# Recognition of ribonuclease VapC by a designed nanobody

Target, ribonuclease VapC from Thermoproteaceae: MTCFVLDASAFIHGRDLRIFQGELYTTREVVEELRDPRAQAAVEVLGVRVEEVDERKVRELVKRFTGLSPADASALALALERGCVLVTDDGRLAAAARRLGVRVEGVFYRGRRPDR

Starting nanobody: QVQLQESGGGLVQPGSSLRLSCAASGFTFSDHNMHWVRQAPGKGPEWVSSIHFLIDFPNYATSVKGRFSISRDNPSKTLYLQMNSLRPEDSAVYYCARNPPGFYSRRISEFDYRGQGTQVTVSS

Predicted complex (target, then binder):
Amino acid sequence: MTCFVLDASAFIHGRDLRIFQGELYTTREVVEELRDPRAQAAVEVLGVRVEEVDERKVRELVKRFTGLSPADASALALALERGCVLVTDDGRLAAAARRLGVRVEGVFYRGRRPDR
Amino acid sequence: QVQLQESGGGLVQPGSSLRLSCAASGFTFSDHNMHWVRQAPGKGPEWVSSIHFLIDFPNYATSVKGRFSISRDNPSKTLYLQMNSLRPEDSAVYYCARNPPGFYSRRISEFDYRGQGTQVTVSS
Repeated sequence: MTCFVLDASAFIHGRDLRIFQGELYTTREVVEELRDPRAQAAVEVLGVRVEEVDERKVRELVKRFTGLSPADASALALALERGCVLVTDDGRLAAAARRLGVRVEGVFYRGRRPDR
Repeated sequence: QVQLQESGGGLVQPGSSLRLSCAASGFTFSDHNMHWVRQAPGKGPEWVSSIHFLIDFPNYATSVKGRFSISRDNPSKTLYLQMNSLRPEDSAVYYCARNPPGFYSRRISEFDYRGQGTQVTVSS
């Protein structure tokens, strides 16, 4: 079954996360960046699983890729660990993921073709 | 022309250690993510471990984490699996496998080559 790891950009209002067919994951570090109650509610409503990642792996990615926050690096680490598609609109995170061979998908806005 | 040749298997008692090797030839070893997969009799193949081509990011199946250690030596084009505290349920044919260059996936359907395998049998 296809799985998806969501970074913080996936929770910006106006995104339609329901189009991702499969298991949805994010990290504790990403959730801690989401101070907006609407984003926290989306985690619960969509059944997003909040997972922990190995902090050593997060530090390696932050060291390797200039401009990645610990939260961004945690999402990338989780995608690598579980073999999931990384969902992000962040260009730096997407570039890092692609360099590591991780599949990346953009986040779609509400009102797009919903059955895609 | 791409070849992966595993070795180092054997018959051992529970609690023993073994070190598997996989000799690679016919491709640029350092450009590829590498994996170990095992298949026990009557079962489907099971992903065991991966090592990334670019970053220090070893990854393990839950059933082997803490007991197995994957490593690679790019100059000798060799992949290794150190297996400690072996259990009867670790008995299987072990295969090394690769992704296409620059691609990372631990899904077995996305391995483009694998070797012929080496038998590991853990029995009293």

The site on VapC combined helical residues, both nonpolar (L61, A77, L80, L100) and charged (K57, R64, E81, R82, R99), with loop residues G83, G101 and R103. The nanobody met it through CDR2 and CDR3. Numbering is sequential along each chain and follows no antibody scheme.

All structures and binding effects were computed rather than measured, and may be mistaken. Each mutant was made from the working design, the best so far, and its mutations were discarded unless it improved on that design.

1. H52L, in CDR2, was predicted to bind more tightly and became the working design. The histidine had rested on target L100 and hydrogen-bonded to its backbone, whereas the leucine lay against target L80. Nearby, nanobody L54 reached target R99 and nanobody I55 reached target L61, so better packing may have outweighed the lost bond.

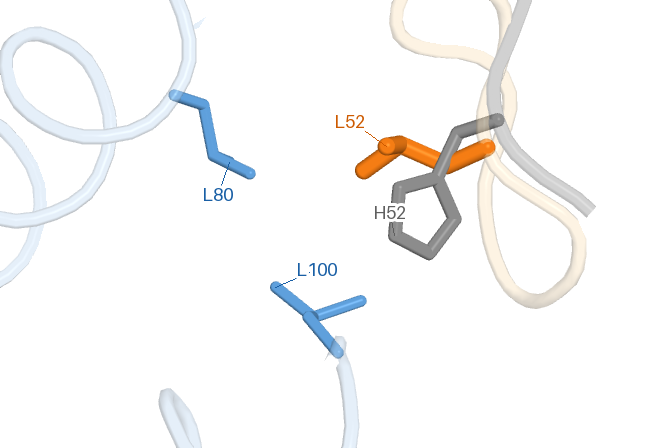
H52L beside target L80 and L100, with the old side chain gray, the new one orange and target residues blue. Only one of the repeated predictions is pictured each time, with dashes for its possible hydrogen bonds; the text counts only contacts that most of the models share.

2. L54G+G102A+Y104V+R106A was predicted to bind far more weakly. No reliable binding geometry emerged. The mutations trimmed away side chains that had touched VapC: L54 at target R64, R99 and L100, Y104 at target L80 and G101, and R106 at target R82 and G83. Their combined loss was a plausible cause.

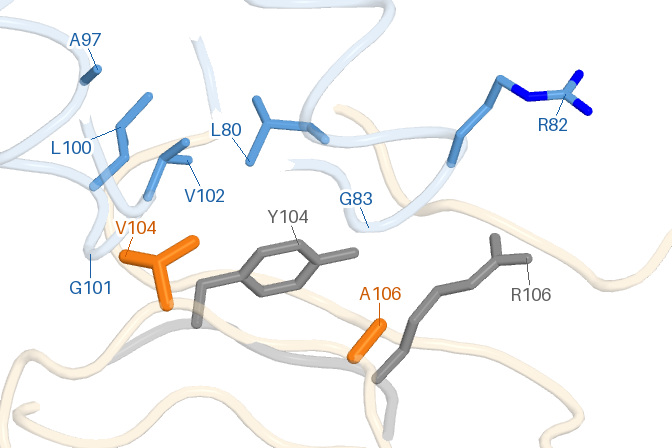
Y104V and R106A laid onto the earlier design's pose, near target L80, R82, G83 and G101.

3. L52H+L54D+Y104H+R107D was predicted to bind more tightly, and all four mutations were carried forward. H52 recovered its bond to the target L100 backbone, and D54 placed a negative charge in a salt bridge with target R64. In CDR3, H104 kept the tyrosine's contacts, while D107 gave up hydrogen bonds to target M1 and T2. This mutant alone could not apportion the gain.

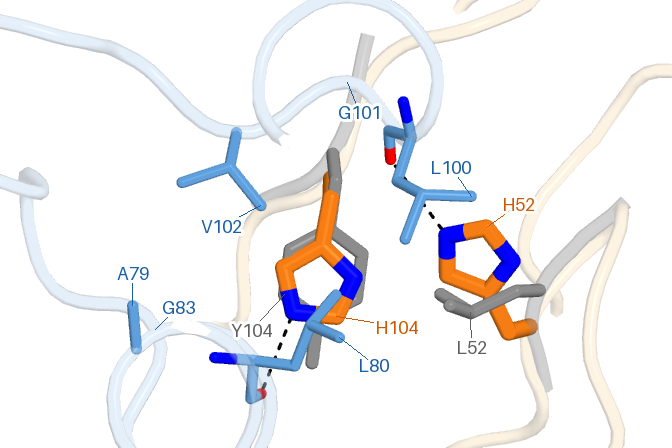
Y104H and L52H near target L80, L100 and G101.

4. For F53Q+D56Q+N59R+H104I, the prediction was much weaker binding. Previously, F53 had touched target L100, N59 had bonded to the target E81 backbone, and H104 had engaged target L80 and G101. The mutant could not be placed with confidence, leaving the cause unresolved.

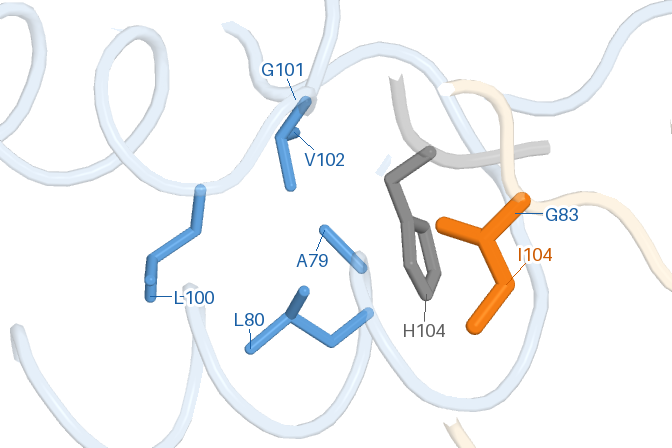
H104I near target L80, L100 and G101.

5. N59D, in CDR2, was predicted to bind far more weakly. The asparagine had hydrogen-bonded to the backbone of target E81, which the aspartate only grazed. Although similar in shape, a carboxylate cannot donate a hydrogen bond as an amide does, and the nearby glutamate may also have repelled it.

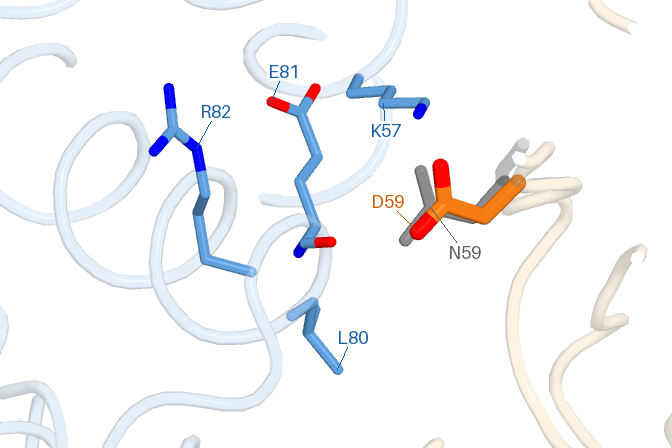
N59D among target K57, L80, E81 and R82.

6. The reversion H104Y was predicted to bind more weakly. Both rings lay against target L80 and bonded to its backbone, and both residues paired main chain to main chain with target G101. Elsewhere, nanobody F53 left target L100, while nanobody N59 gained a bond to target L80. Histidine was thus preferred here, for reasons the contacts did not settle.

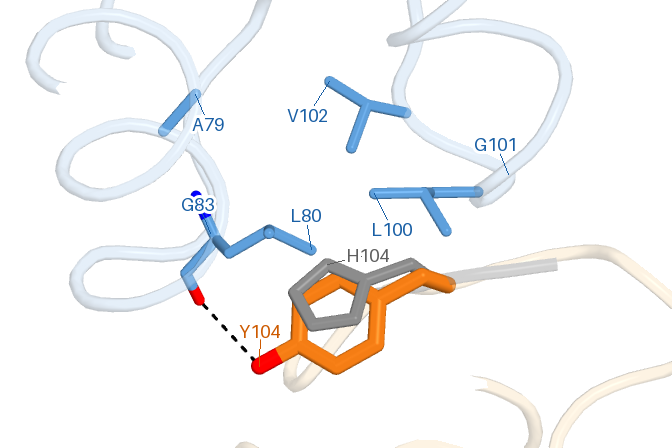
H104Y near target L80, L100 and G101.

7. With F103N, in CDR3, the nanobody was predicted to bind more weakly. The phenyl ring had leaned on target R103, but the smaller, polar asparagine merely brushed target G101. Its neighbor H104 also shifted from target L80 toward A79 and G83. The ring probably offered the arginine a broad face and helped position the loop.

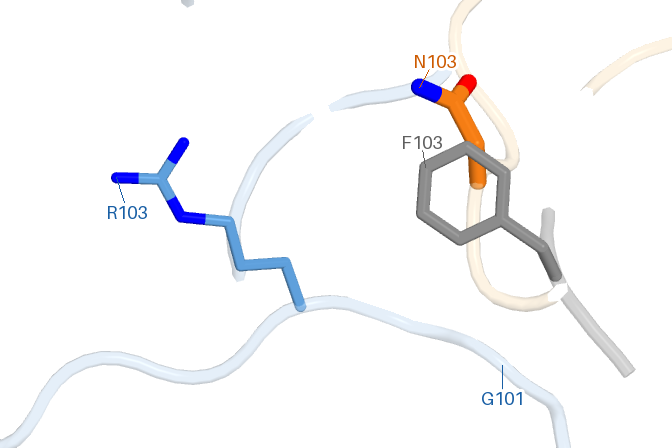
F103N beside target G101 and R103.

8. D54F was predicted to bind more weakly. The phenylalanine touched target R99 and L100 and bonded to target R64 through its own backbone, but the salt bridge to R64 was gone. The added nonpolar surface apparently did not repay the loss of charge pairing.

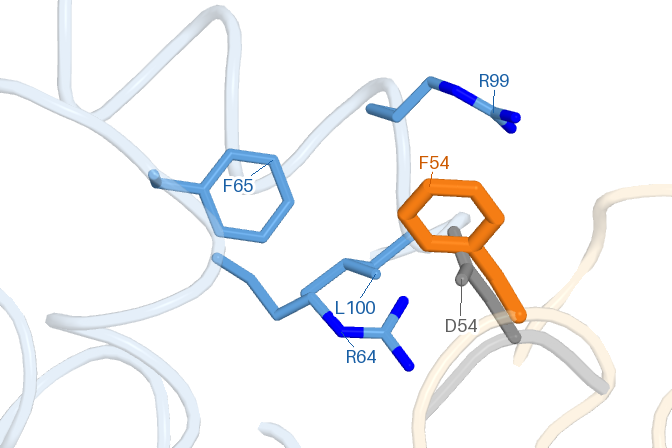
D54F among target R64, F65, R99 and L100.

9. N33S, in CDR1, was predicted to bind more tightly and entered the working design. Neither residue made lasting contact with VapC, and nanobody H104 lost its packing against target G101 while keeping the backbone bond. The contacts did not explain the gain, which may have been indirect.

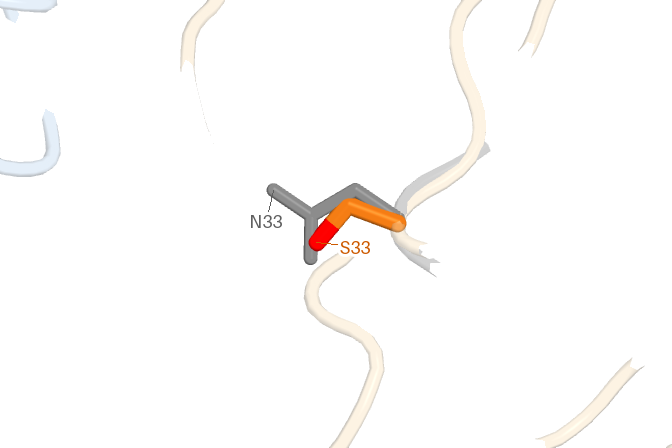
N33S, with no target residue close enough to be drawn.

10. Far weaker binding was predicted for D56V+P58L+H104Y+F111M.

Positions 56 and 111 lay out of steady contact before and after. P58 had made a backbone hydrogen bond to target K57, which L58 scarcely reached, and nanobody F57 lost target A77. Removing the rigid proline may have loosened CDR2, although H104Y had already been unfavorable alone.

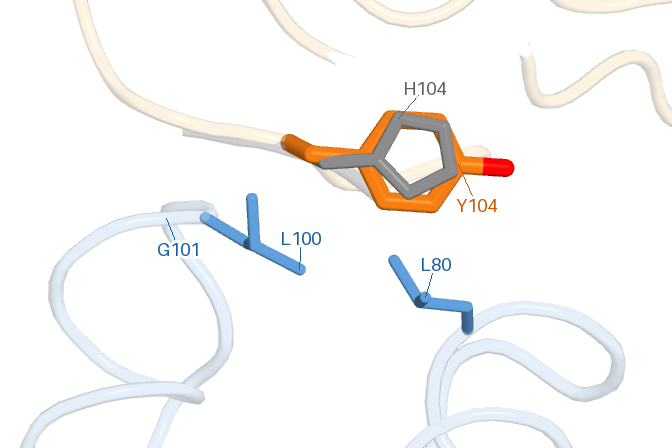
H104Y beside target L80, L100 and G101.

11. H52L+I55L+N59T+R106M was predicted to bind far more weakly. L52 lost the bond to the target L100 backbone, and L55 no longer touched that residue. T59 and M106 both lacked their predecessors' bonds to the target E81 backbone. Shedding these polar contacts together was probably costly, even though H52L alone had helped in an earlier background.

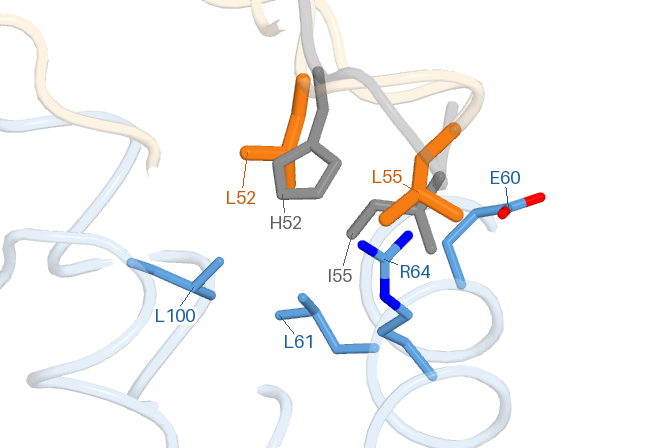
I55L and H52L near target E60, L61, R64 and L100, with the old binder laid onto the new pose.

12. I55P+F103Y+S105Q+R106H gave much weaker predicted binding. P55 exchanged target L100 for E60, Y103 lost the packing on target R103, and Q105 remained peripheral. H106 still touched target R82, but neither it nor nanobody N59 bonded to the target E81 backbone. With both loops disturbed, no single mutation could be blamed.

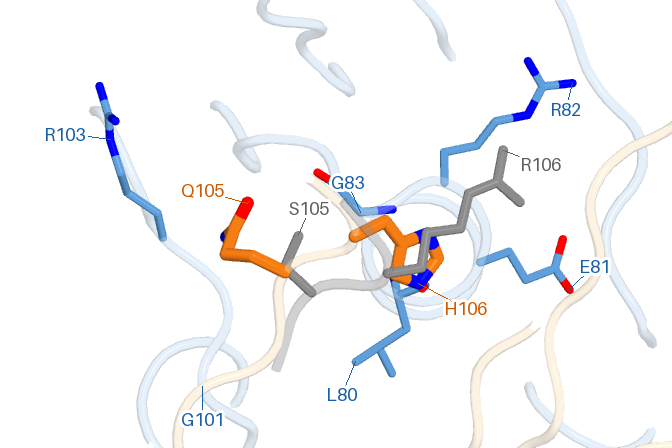
R106H and S105Q near target E81, R82, G83 and R103.

13. D54G+P58E+F103H+R106H was predicted to bind far more weakly. E58 preserved the backbone bond to target K57, and H106 bonded to the backbone of target L80 and E81. However, G54 had no charge to pair with target R64, and H103 no longer lay on target R103. These losses echoed mutants 8 and 7 and probably contributed.

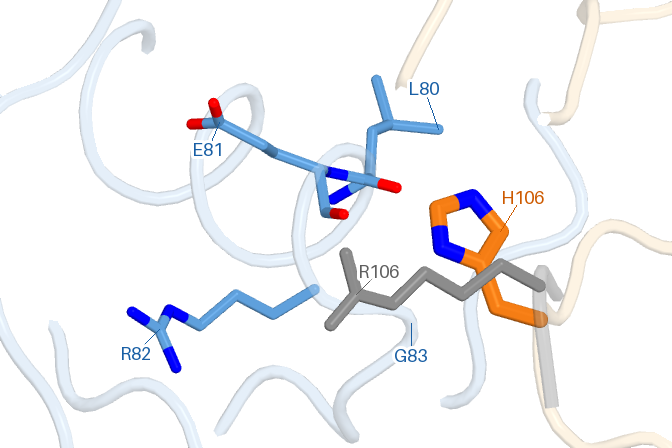
R106H beside target L80, E81, R82 and G83.

14. F57Y, in CDR2, was predicted to bind more weakly. The ring stayed among target K57, A77, L80 and E81, and its new hydroxyl bonded to the A77 backbone. The contacts showed no loss, but stripping water from a hydroxyl in a snug site may have cost more than the bond returned.

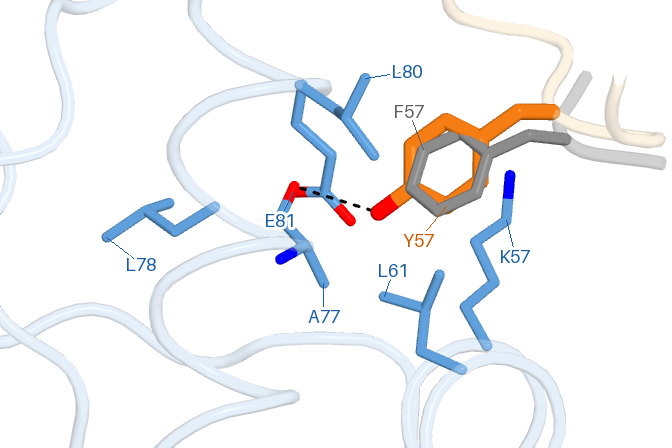
F57Y among target K57, A77, L80 and E81.

15. For F53H+F57I+F103H+R106W, binding was predicted to be far weaker, and the modelled complex was unreliable. The mutant replaced phenyl rings that had covered target L100, L80 and R103, along with the arginine bonded to target E81. Any of these changes could have mattered.

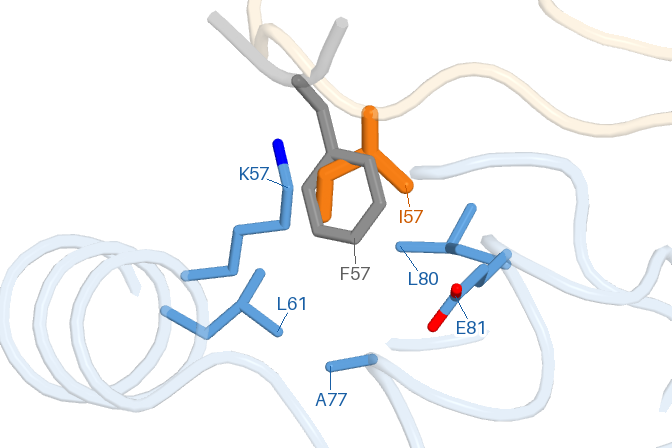
F57I near target K57, L61, A77, L80 and E81.

16. E110Q, in CDR3, was predicted to bind about as tightly as the working design and was not kept. The glutamate had formed a salt bridge with target R103, which the neutral glutamine hardly touched. That bridge evidently added little, as is common for ion pairs exposed to water.

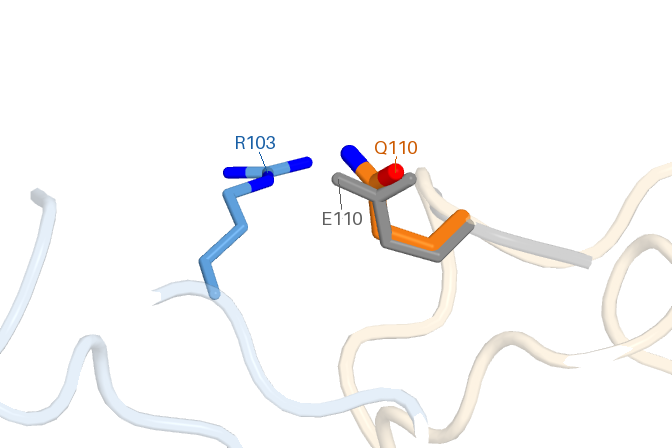
E110Q beside target R103.

17. H52W was predicted to bind far more weakly, with no dependable placement on VapC. Histidine had fitted against target L100, and leucine had also been accommodated here, so the much larger indole probably lacked room.

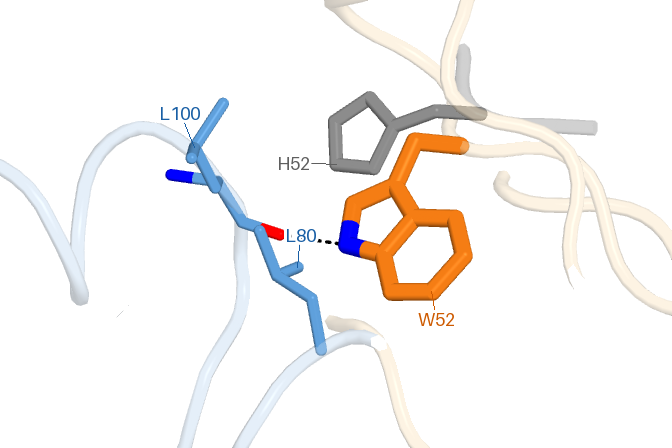
H52W near target L80 and L100.

The best design was mutant 9, which differed from the start by N33S+L54D+Y104H+R107D and was predicted to bind far more tightly than the starting nanobody.

Final nanobody: QVQLQESGGGLVQPGSSLRLSCAASGFTFSDHSMHWVRQAPGKGPEWVSSIHFDIDFPNYATSVKGRFSISRDNPSKTLYLQMNSLRPEDSAVYYCARNPPGFHSRDISEFDYRGQGTQVTVSS

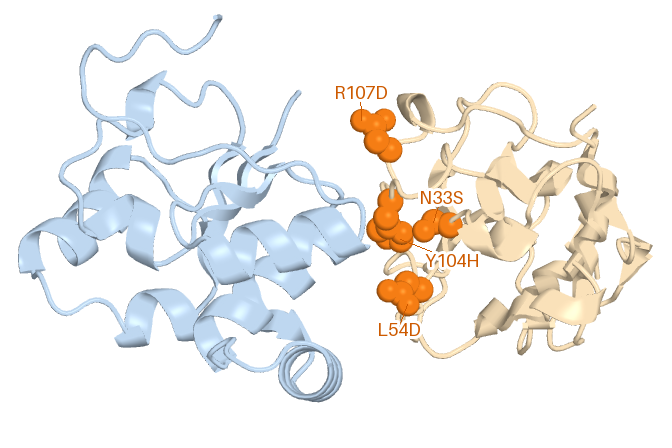
The final complex, with VapC pale blue, the nanobody pale orange and side chains that differ from the start as orange spheres.

The predictions favored a binder that covered target L80 and L100 while hydrogen-bonding to the adjacent backbone. In CDR2, this meant a moderately sized histidine or leucine at 52, aspartate at 54 facing target R64, phenylalanine at 57, and the asparagine amide at 59 beside target E81. In CDR3, it meant phenylalanine at 103 against target R103 and histidine over tyrosine at 104. Serine was preferred at 33, outside the interface. Nanobody F53, I55, P58 and R106 also made contacts, but were changed only in combinations, while the charge at 110 appeared dispensable. The predictions disfavored a very bulky residue at 52, an added hydroxyl at 57, an acid at 59, a small polar residue at 103, and most attempts to replace several contact residues at once.